# Nanobody substitutions against a DUF3231 domain-containing protein

How can a binder cover exposed hydrophobic side chains while also satisfying the charges scattered among them? That is the problem posed by this largely helical site on a DUF3231 domain-containing protein from Bacillaceae.

Target sequence: MCNKNDEKNTISSSELGTLWLTYQEKTLILRVLEYFIAKADDQHAMNIMGGCWQELDHYVMQMEKIFESEGAAIPKGFTKKDVHLEAPKLYDNGFDIMFLRILKEVSCTSYKFNCLKL

Starting nanobody: ELQLVESGGGLVQAGGSLTVSCAASGFTFSSSSVGWSRQAPGKERELVAMIYNFGFKKYADTVEGRFTISRDNAKNTLYLQMNSLKPEDTAMYYCVAIEPDRNATTVEDYEYWGQGTQVTVSG

Computed backbone of the complex, before any changes:
Amino acid sequence: MCNKNDEKNTISSSELGTLWLTYQEKTLILRVLEYFIAKADDQHAMNIMGGCWQELDHYVMQMEKIFESEGAAIPKGFTKKDVHLEAPKLYDNGFDIMFLRILKEVSCTSYKFNCLKL
Amino acid sequence: ELQLVESGGGLVQAGGSLTVSCAASGFTFSSSSVGWSRQAPGKERELVAMIYNFGFKKYADTVEGRFTISRDNAKNTLYLQMNSLKPEDTAMYYCVAIEPDRNATTVEDYEYWGQGTQVTVSG
């Protein structure tokens, strides 16, 4: 976890723009996870993906607090209306876990990068 | 009209088990995030267990391993199986729900509440 609990110094406009882009990415990932969880084959896979969802949801809520504290509007991002959870499963078993492995590596890289900016 | 009606509460001895249920009507149950909240006398309300509309289940630390939440979408019914009950579990148990397009992370996020069913654990 990239935690810099540095002070309440004002965020630059460049940093706020980076936060905006990160918000879009993370809300997109939340929606993908929600669909994967809705279509999960077993409870173990659901729990793993649920844990990832919770960590990411918490991170998104922290970003929303930053927007509010800066007097900025919270971006729309990707919402639950962007995904139809009742749609048929569009991938074979195992795709969700493989996608999650790749996503975890990309998220970790993006997270560390964004932490350095904030 | 949107209604949540709990049942199954009662008196049970410590170490015992109890199942409470919640009948839902007047909304799209299968697409809603639903859960159980409780309030002990003189205490604040707390979320006990929830099922997000995408199927993920979450439990309060104090009940994890002992309580199991489930739902039957065909019957529009939510359940809470409570095992290994302790006197500290004594509370009014409420069925709670929120519309499908919202996240529900705290008690204050839940829009719809039942009347509650009392669970009393003695001994």

All structures and binding outcomes here are computational predictions, not measurements. Residues are numbered sequentially along each chain, without an antibody numbering scheme.

## 1. N103D

The binder's Asn103, in CDR3, hydrogen-bonds to target Asp57. N103D is predicted to make the binder inferior to the starting design, which is retained. The model cannot place the variant with confidence. A likely reason is that the new carboxylate repels Asp57.

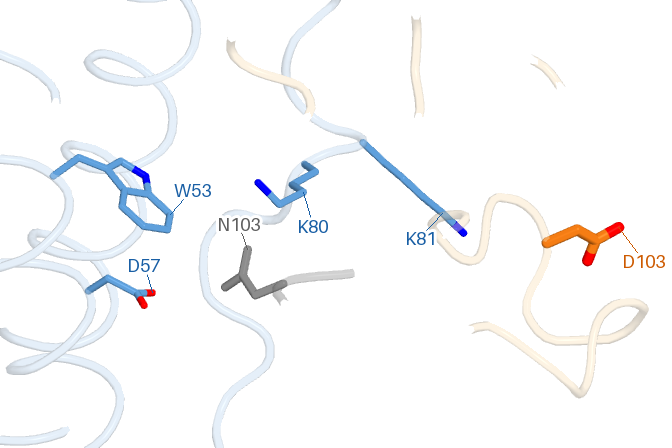
N103D overlaid on the starting pose near target Trp53 and Asp57, with the old side chain gray, the new one orange and target residues blue. In every panel, a dashed line is a polar contact in that particular model; only those that persist from model to model count as bonds in the text.

## 2. T105R

Thr105 in CDR3 only grazes target Asp57 and Met61. The predicted effect of T105R on binding is strongly favorable, and it is carried forward. Arg105 forms salt bridges with target Asp57 and Glu64 and lies against Met61. Its length and positive charge probably suit this acidic stretch of helix.

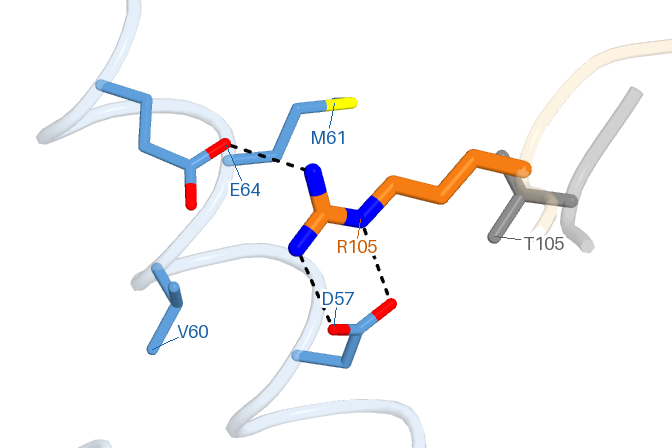
T105R beside target Asp57, Met61 and Glu64.

## 3. R105K

The binder's Arg105 bridges target Asp57 and Glu64. After R105K, the binder is expected to lose affinity relative to the best design so far, so arginine stays. Lysine still pairs with Asp57 but gives up Glu64 and Met61, suggesting that arginine's reach and broad guanidinium group matter along with its charge.

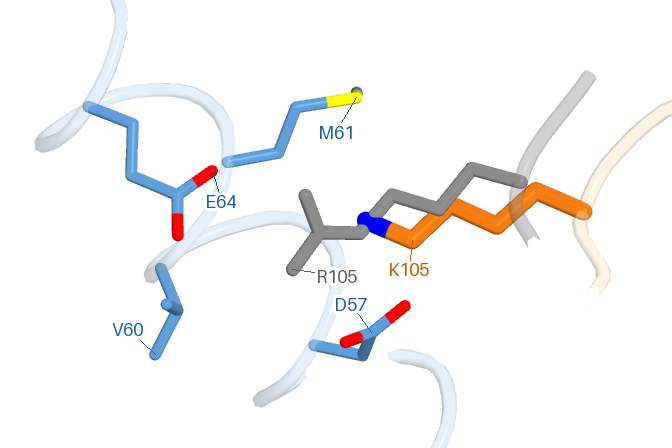
R105K beside target Asp57, Met61 and Glu64.

## 4. N53Y, F56Y and R105F

In CDR2, Asn53 brushes target Lys80 and Leu85, and Phe56 rests on Gly50. In CDR3, Arg105 holds its salt bridges. Given N53Y, F56Y and R105F, the model expects improved binding, and all three are kept.

In a shifted pose, Tyr53 hydrogen-bonds to target Glu34 and lies against Lys80 and Leu85, while Tyr56 hydrogen-bonds to target Gln54. Phe105 meets target Trp53, and its backbone bonds to Asp57. Added ring contacts and hydrogen bonds may outweigh the lost salt bridges, but no single substitution can be credited.

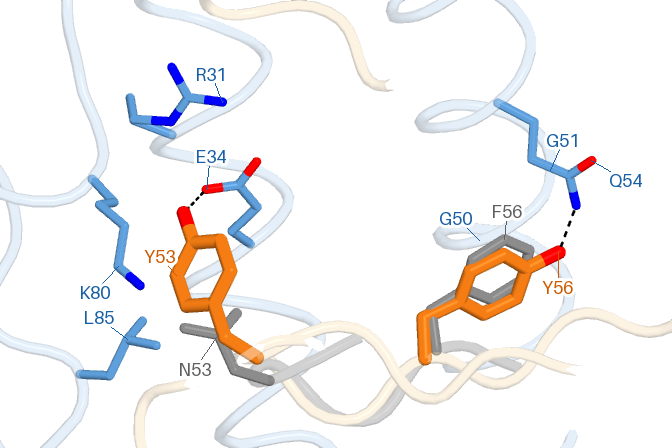
N53Y and F56Y among target Glu34, Gln54, Lys80 and Leu85.

## 5. F54I

Phe54 in CDR2 sits against target Glu34, Ile37 and Trp53. In predicted binding, F54I leaves the variant far inferior to the best design so far, and it is dropped. Isoleucine touches the same residues, but the pose moves and hydrogen bonds from binder Ser31 and Tyr56 disappear. The flat ring may set the binder's angle in a way that a branched chain cannot.

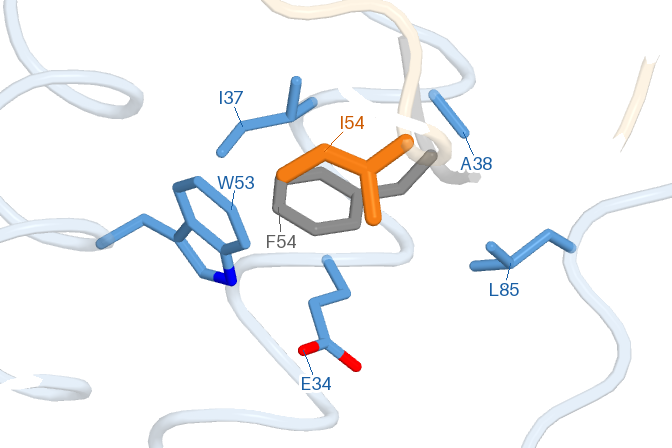
F54I against target Glu34, Ile37 and Trp53.

## 6. F105E

The binder's Phe105 contacts target Trp53 and, through its backbone, Asp57. The computed verdict on F105E is strongly unfavorable, so phenylalanine stays. Glu105 finds no lasting partner, the pose changes, and binder Asn103 loses target Tyr23, Thr27 and Arg31. Removing a ring and bringing negative charge toward Asp57 probably both contribute.

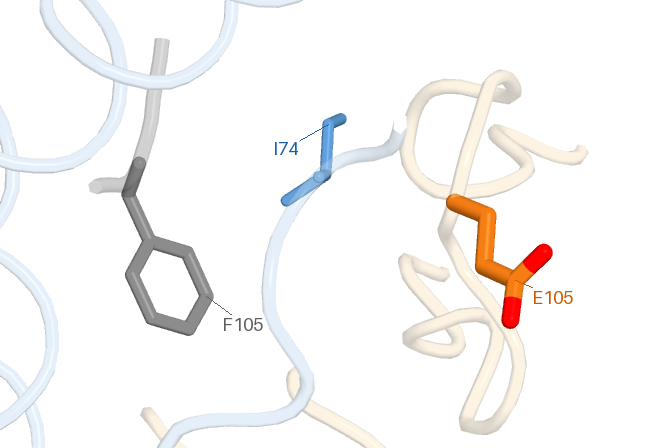
F105E near target Ile74, with the earlier binder overlaid on the new pose.

## 7. F54H, R102Y and N103V

The binder's Phe54 covers target Glu34, Ile37 and Trp53, while its Arg102 touches Glu64 and pairs with Glu68. Its Asn103 hydrogen-bonds to target partners including Tyr23, Arg31 and the Lys76 backbone. After F54H, R102Y and N103V, a large loss in affinity is predicted, and none is kept. No reliable pose emerges. Valine cannot make the amide's hydrogen bonds, but the more polar histidine or the missing arginine charge could also be responsible.

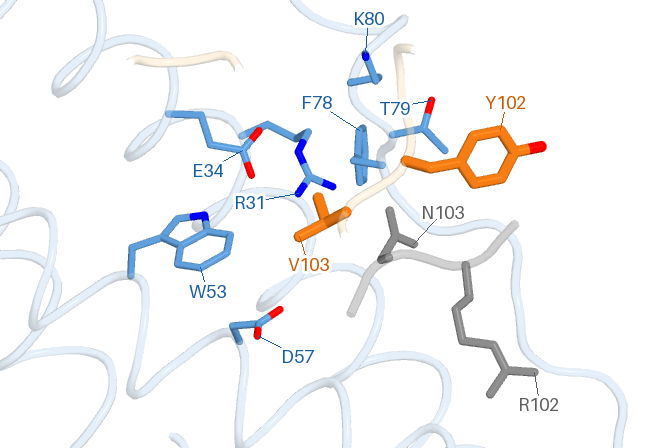
R102Y and N103V overlaid on the earlier pose near target Arg31, Trp53 and Thr79.

## 8. S31D

Ser31 in CDR1 hydrogen-bonds through its backbone to target Lys80. Given S31D, the model expects improved binding, making this the best design so far. Asp31 keeps the same bond. Elsewhere, binder Thr106 gains contact with target Asp57 and His58, and binder Asn103 gains Thr79 while losing a hydrogen bond to Arg31. Attraction to Lys80 may help, although no salt bridge appears and the local contacts do not explain the gain.

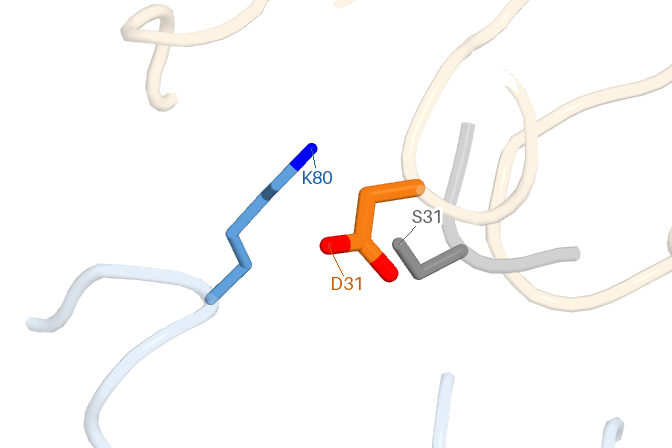
S31D beside target Lys80.

## 9. Y56S

The binder's Tyr56 lies across target Ile37, Gly50 and Gln54, hydrogen-bonding to the last. Y56S makes the binder inferior in modelled binding, so tyrosine remains. Serine only skims Ile37 and Gly50, and binder Lys58 also loses its bond to Gln54. Serine seems too short to cover this surface or deliver its hydroxyl to Gln54.

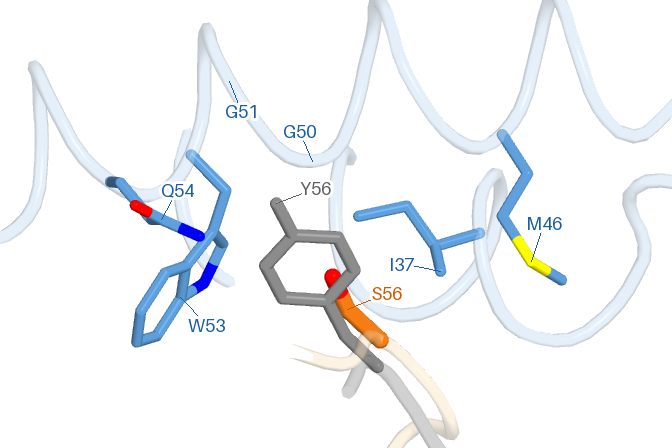
Y56S facing target Ile37, Gly50 and Gln54.

## 10. Y52W

Tyr52 in CDR2 leans on target Trp53. For Y52W, the binding prediction is unfavorable, and it is not kept. Tryptophan still meets Trp53, but the pose shifts, and binder Tyr56 and Lys58 lose contacts with target Gln54. The bulkier ring may displace its neighbors at a cost that new contacts in CDR3 do not repay.

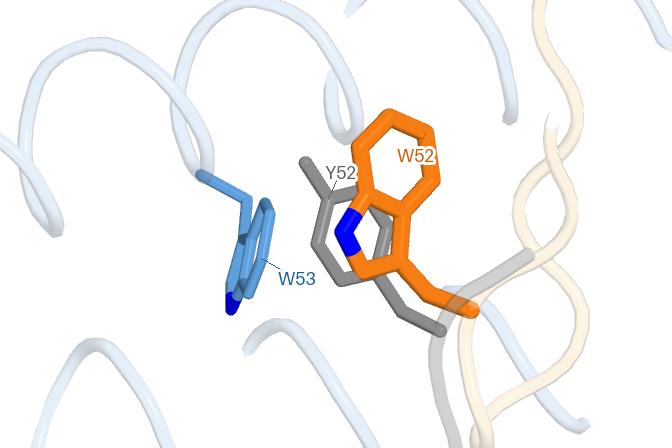
Y52W against target Trp53.

## 11. Y52W, F54Y and F105N

The binder's Tyr52, Phe54 and Phe105 all touch target Trp53. After Y52W, F54Y and F105N, affinity is expected to fall below that of the best design so far, which stands. Each new residue preserves its predecessor's contacts, and Tyr54 adds target Leu85. However, binder Tyr56 loses its bond to Gln54, and Thr106 its packing against target Asp57 and His58. Y52W is unfavorable alone, so the roles of the other two remain unclear.

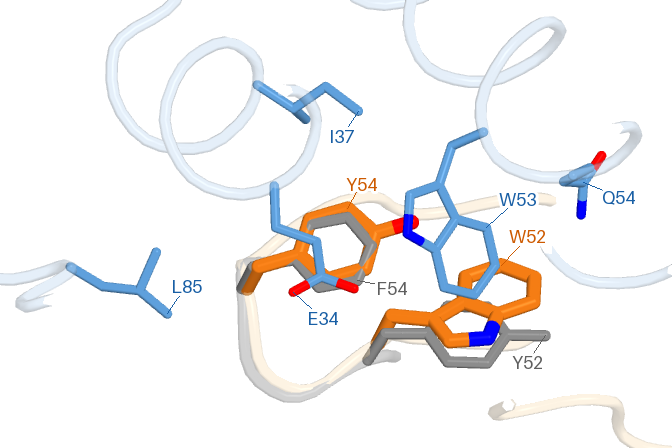
Y52W and F54Y among target Glu34, Ile37, Trp53 and Leu85.

## 12. Y52L, N103T and E108D

The binder's Tyr52 touches target Trp53, its Asn103 bonds to Tyr23, Arg31 and Lys76, and its Glu108, in CDR3, pairs with Lys65. Together, Y52L, N103T and E108D are predicted to make a far inferior binder and are discarded. In the altered pose, Leu52 still reaches Trp53, but Thr103 makes only glancing contact and Asp108 has no stable partner. Lost polar anchors in CDR3 are a plausible cause, though this step cannot separate the substitutions.

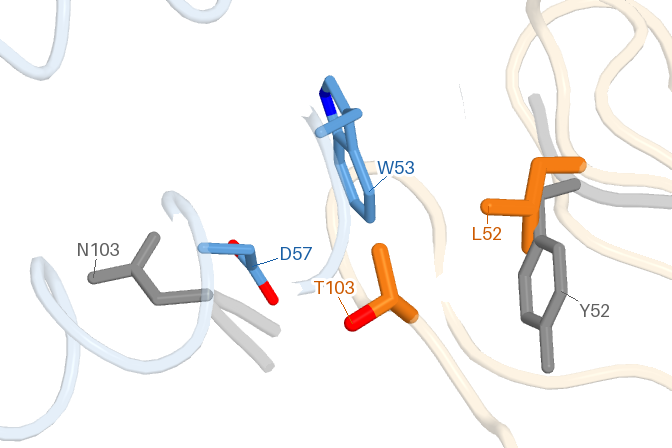
Y52L and N103T near target Trp53 and Asp57, with the earlier binder overlaid on the new pose.

## 13. N103Y

Besides making its hydrogen bonds, binder Asn103 nestles against target Thr27 and Thr79. The computed effect of N103Y on binding is strongly unfavorable, so asparagine stays. Tyrosine merely brushes Thr79, while binder Ala104 loses target Val60 and Met61, and Phe105 its backbone bond to Asp57. The ring is probably too large for a space that suits a small amide.

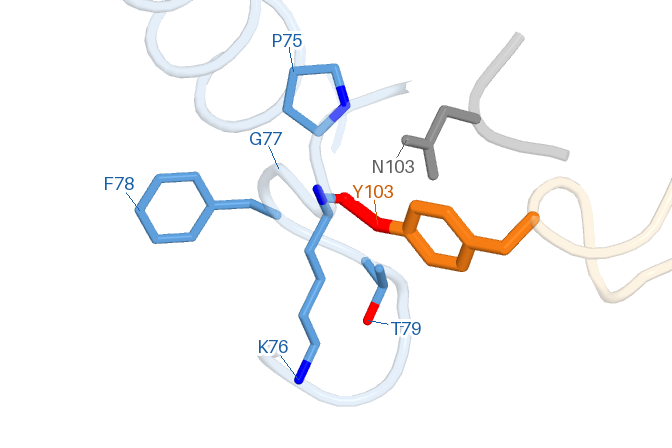
N103Y near target Lys76, Phe78 and Thr79, with the earlier binder overlaid on the new pose.

## 14. F54I

With Asp31 now in the binder, Phe54 still rests on target Glu34, Ile37 and Trp53. After F54I, the model predicts a large drop in affinity, and phenylalanine is retained. As in step 5, the local partners persist while the pose moves. Here binder Asp31 loses its bond to target Lys80, and Tyr53 its packing against target Glu34 and Leu85. The repeat supports a role for the ring in positioning the binder.

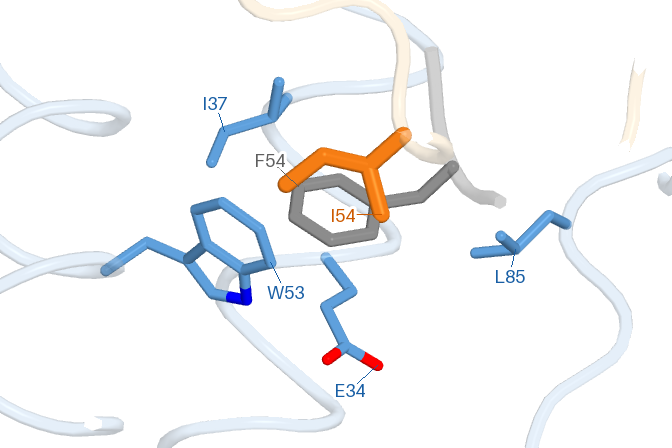
F54I among target Glu34, Ile37, Trp53 and Leu85.

## 15. Y52I

The binder's Tyr52 has target Trp53 as its partner. Given Y52I, the model expects greatly diminished binding, and the substitution is dropped. Isoleucine makes no sustained contact, the binder shifts, and hydrogen bonds to target Lys80 and Gln54 are lost. Read alongside the tryptophan and leucine variants, this suggests that the position suits a ring of tyrosine's size.

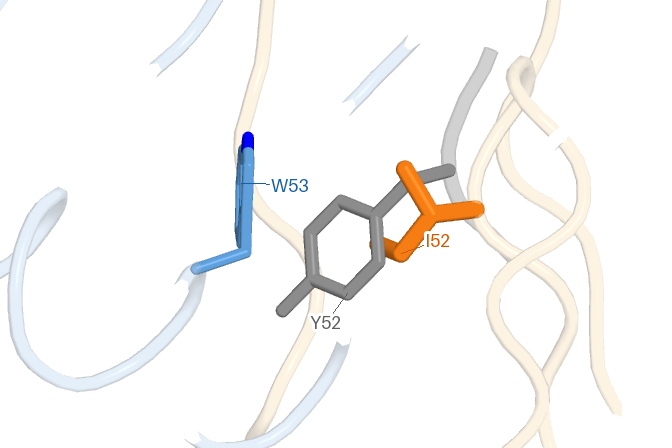
Y52I near target Trp53.

## 16. R102N

In the best design so far, Arg102 of CDR3 only lightly touches target Glu64. The binding prediction for R102N is strongly unfavorable, so arginine stays. In a changed pose, Asn102 skims target Thr79 and Lys81, and binder Asn103 loses Tyr23, Thr27 and Arg31. Arginine's direct contact does not explain so large an effect. It may shape the loop or attract the acidic helix from a distance.

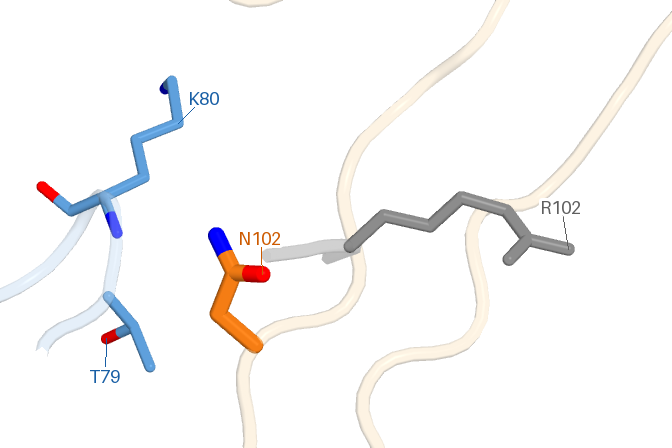
R102N near target Thr79 and Lys80, with the earlier binder overlaid on the new pose.

## What this target wants from a binder

The overall best is the design from step 8, carrying S31D, N53Y, F56Y and T105F relative to the start. It is predicted to bind far better than the starting nanobody, with a confidently modelled interface.

Final sequence: ELQLVESGGGLVQAGGSLTVSCAASGFTFSDSSVGWSRQAPGKERELVAMIYYFGYKKYADTVEGRFTISRDNAKNTLYLQMNSLKPEDTAMYYCVAIEPDRNAFTVEDYEYWGQGTQVTVSG

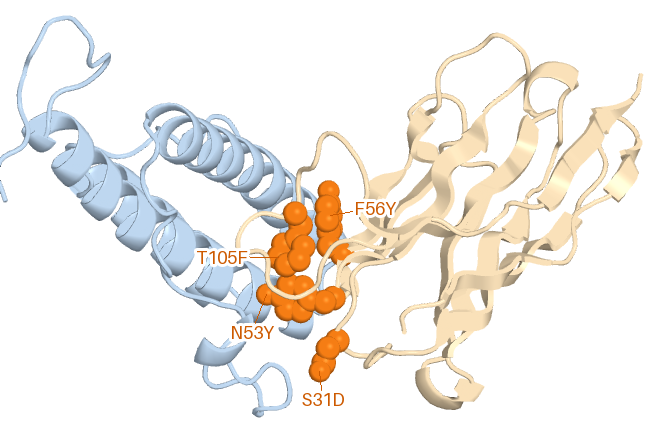
The final complex, with the target pale blue, the binder pale orange and side chains that differ from the start as orange spheres.

The predictions favor aromatic rings around target Trp53, supplied by binder Tyr52, Phe54 and Phe105. Beside them, binder Tyr53 and Tyr56 combine surface coverage with hydrogen bonds to target Glu34 and Gln54. In CDR3, they favor a small amide at 103, reaching target Tyr23 and the Lys76 backbone, and arginine at 102. Binder Thr106 and Glu108 add polar links to target Asp57 and Lys65, and aspartate is preferred to serine at binder position 31, near target Lys80.

The predictions argue against isoleucine at binder positions 52 and 54, extra bulk at 52 or 103, a short side chain at 56, and acidic residues at 103 or 105, where they would approach target Asp57.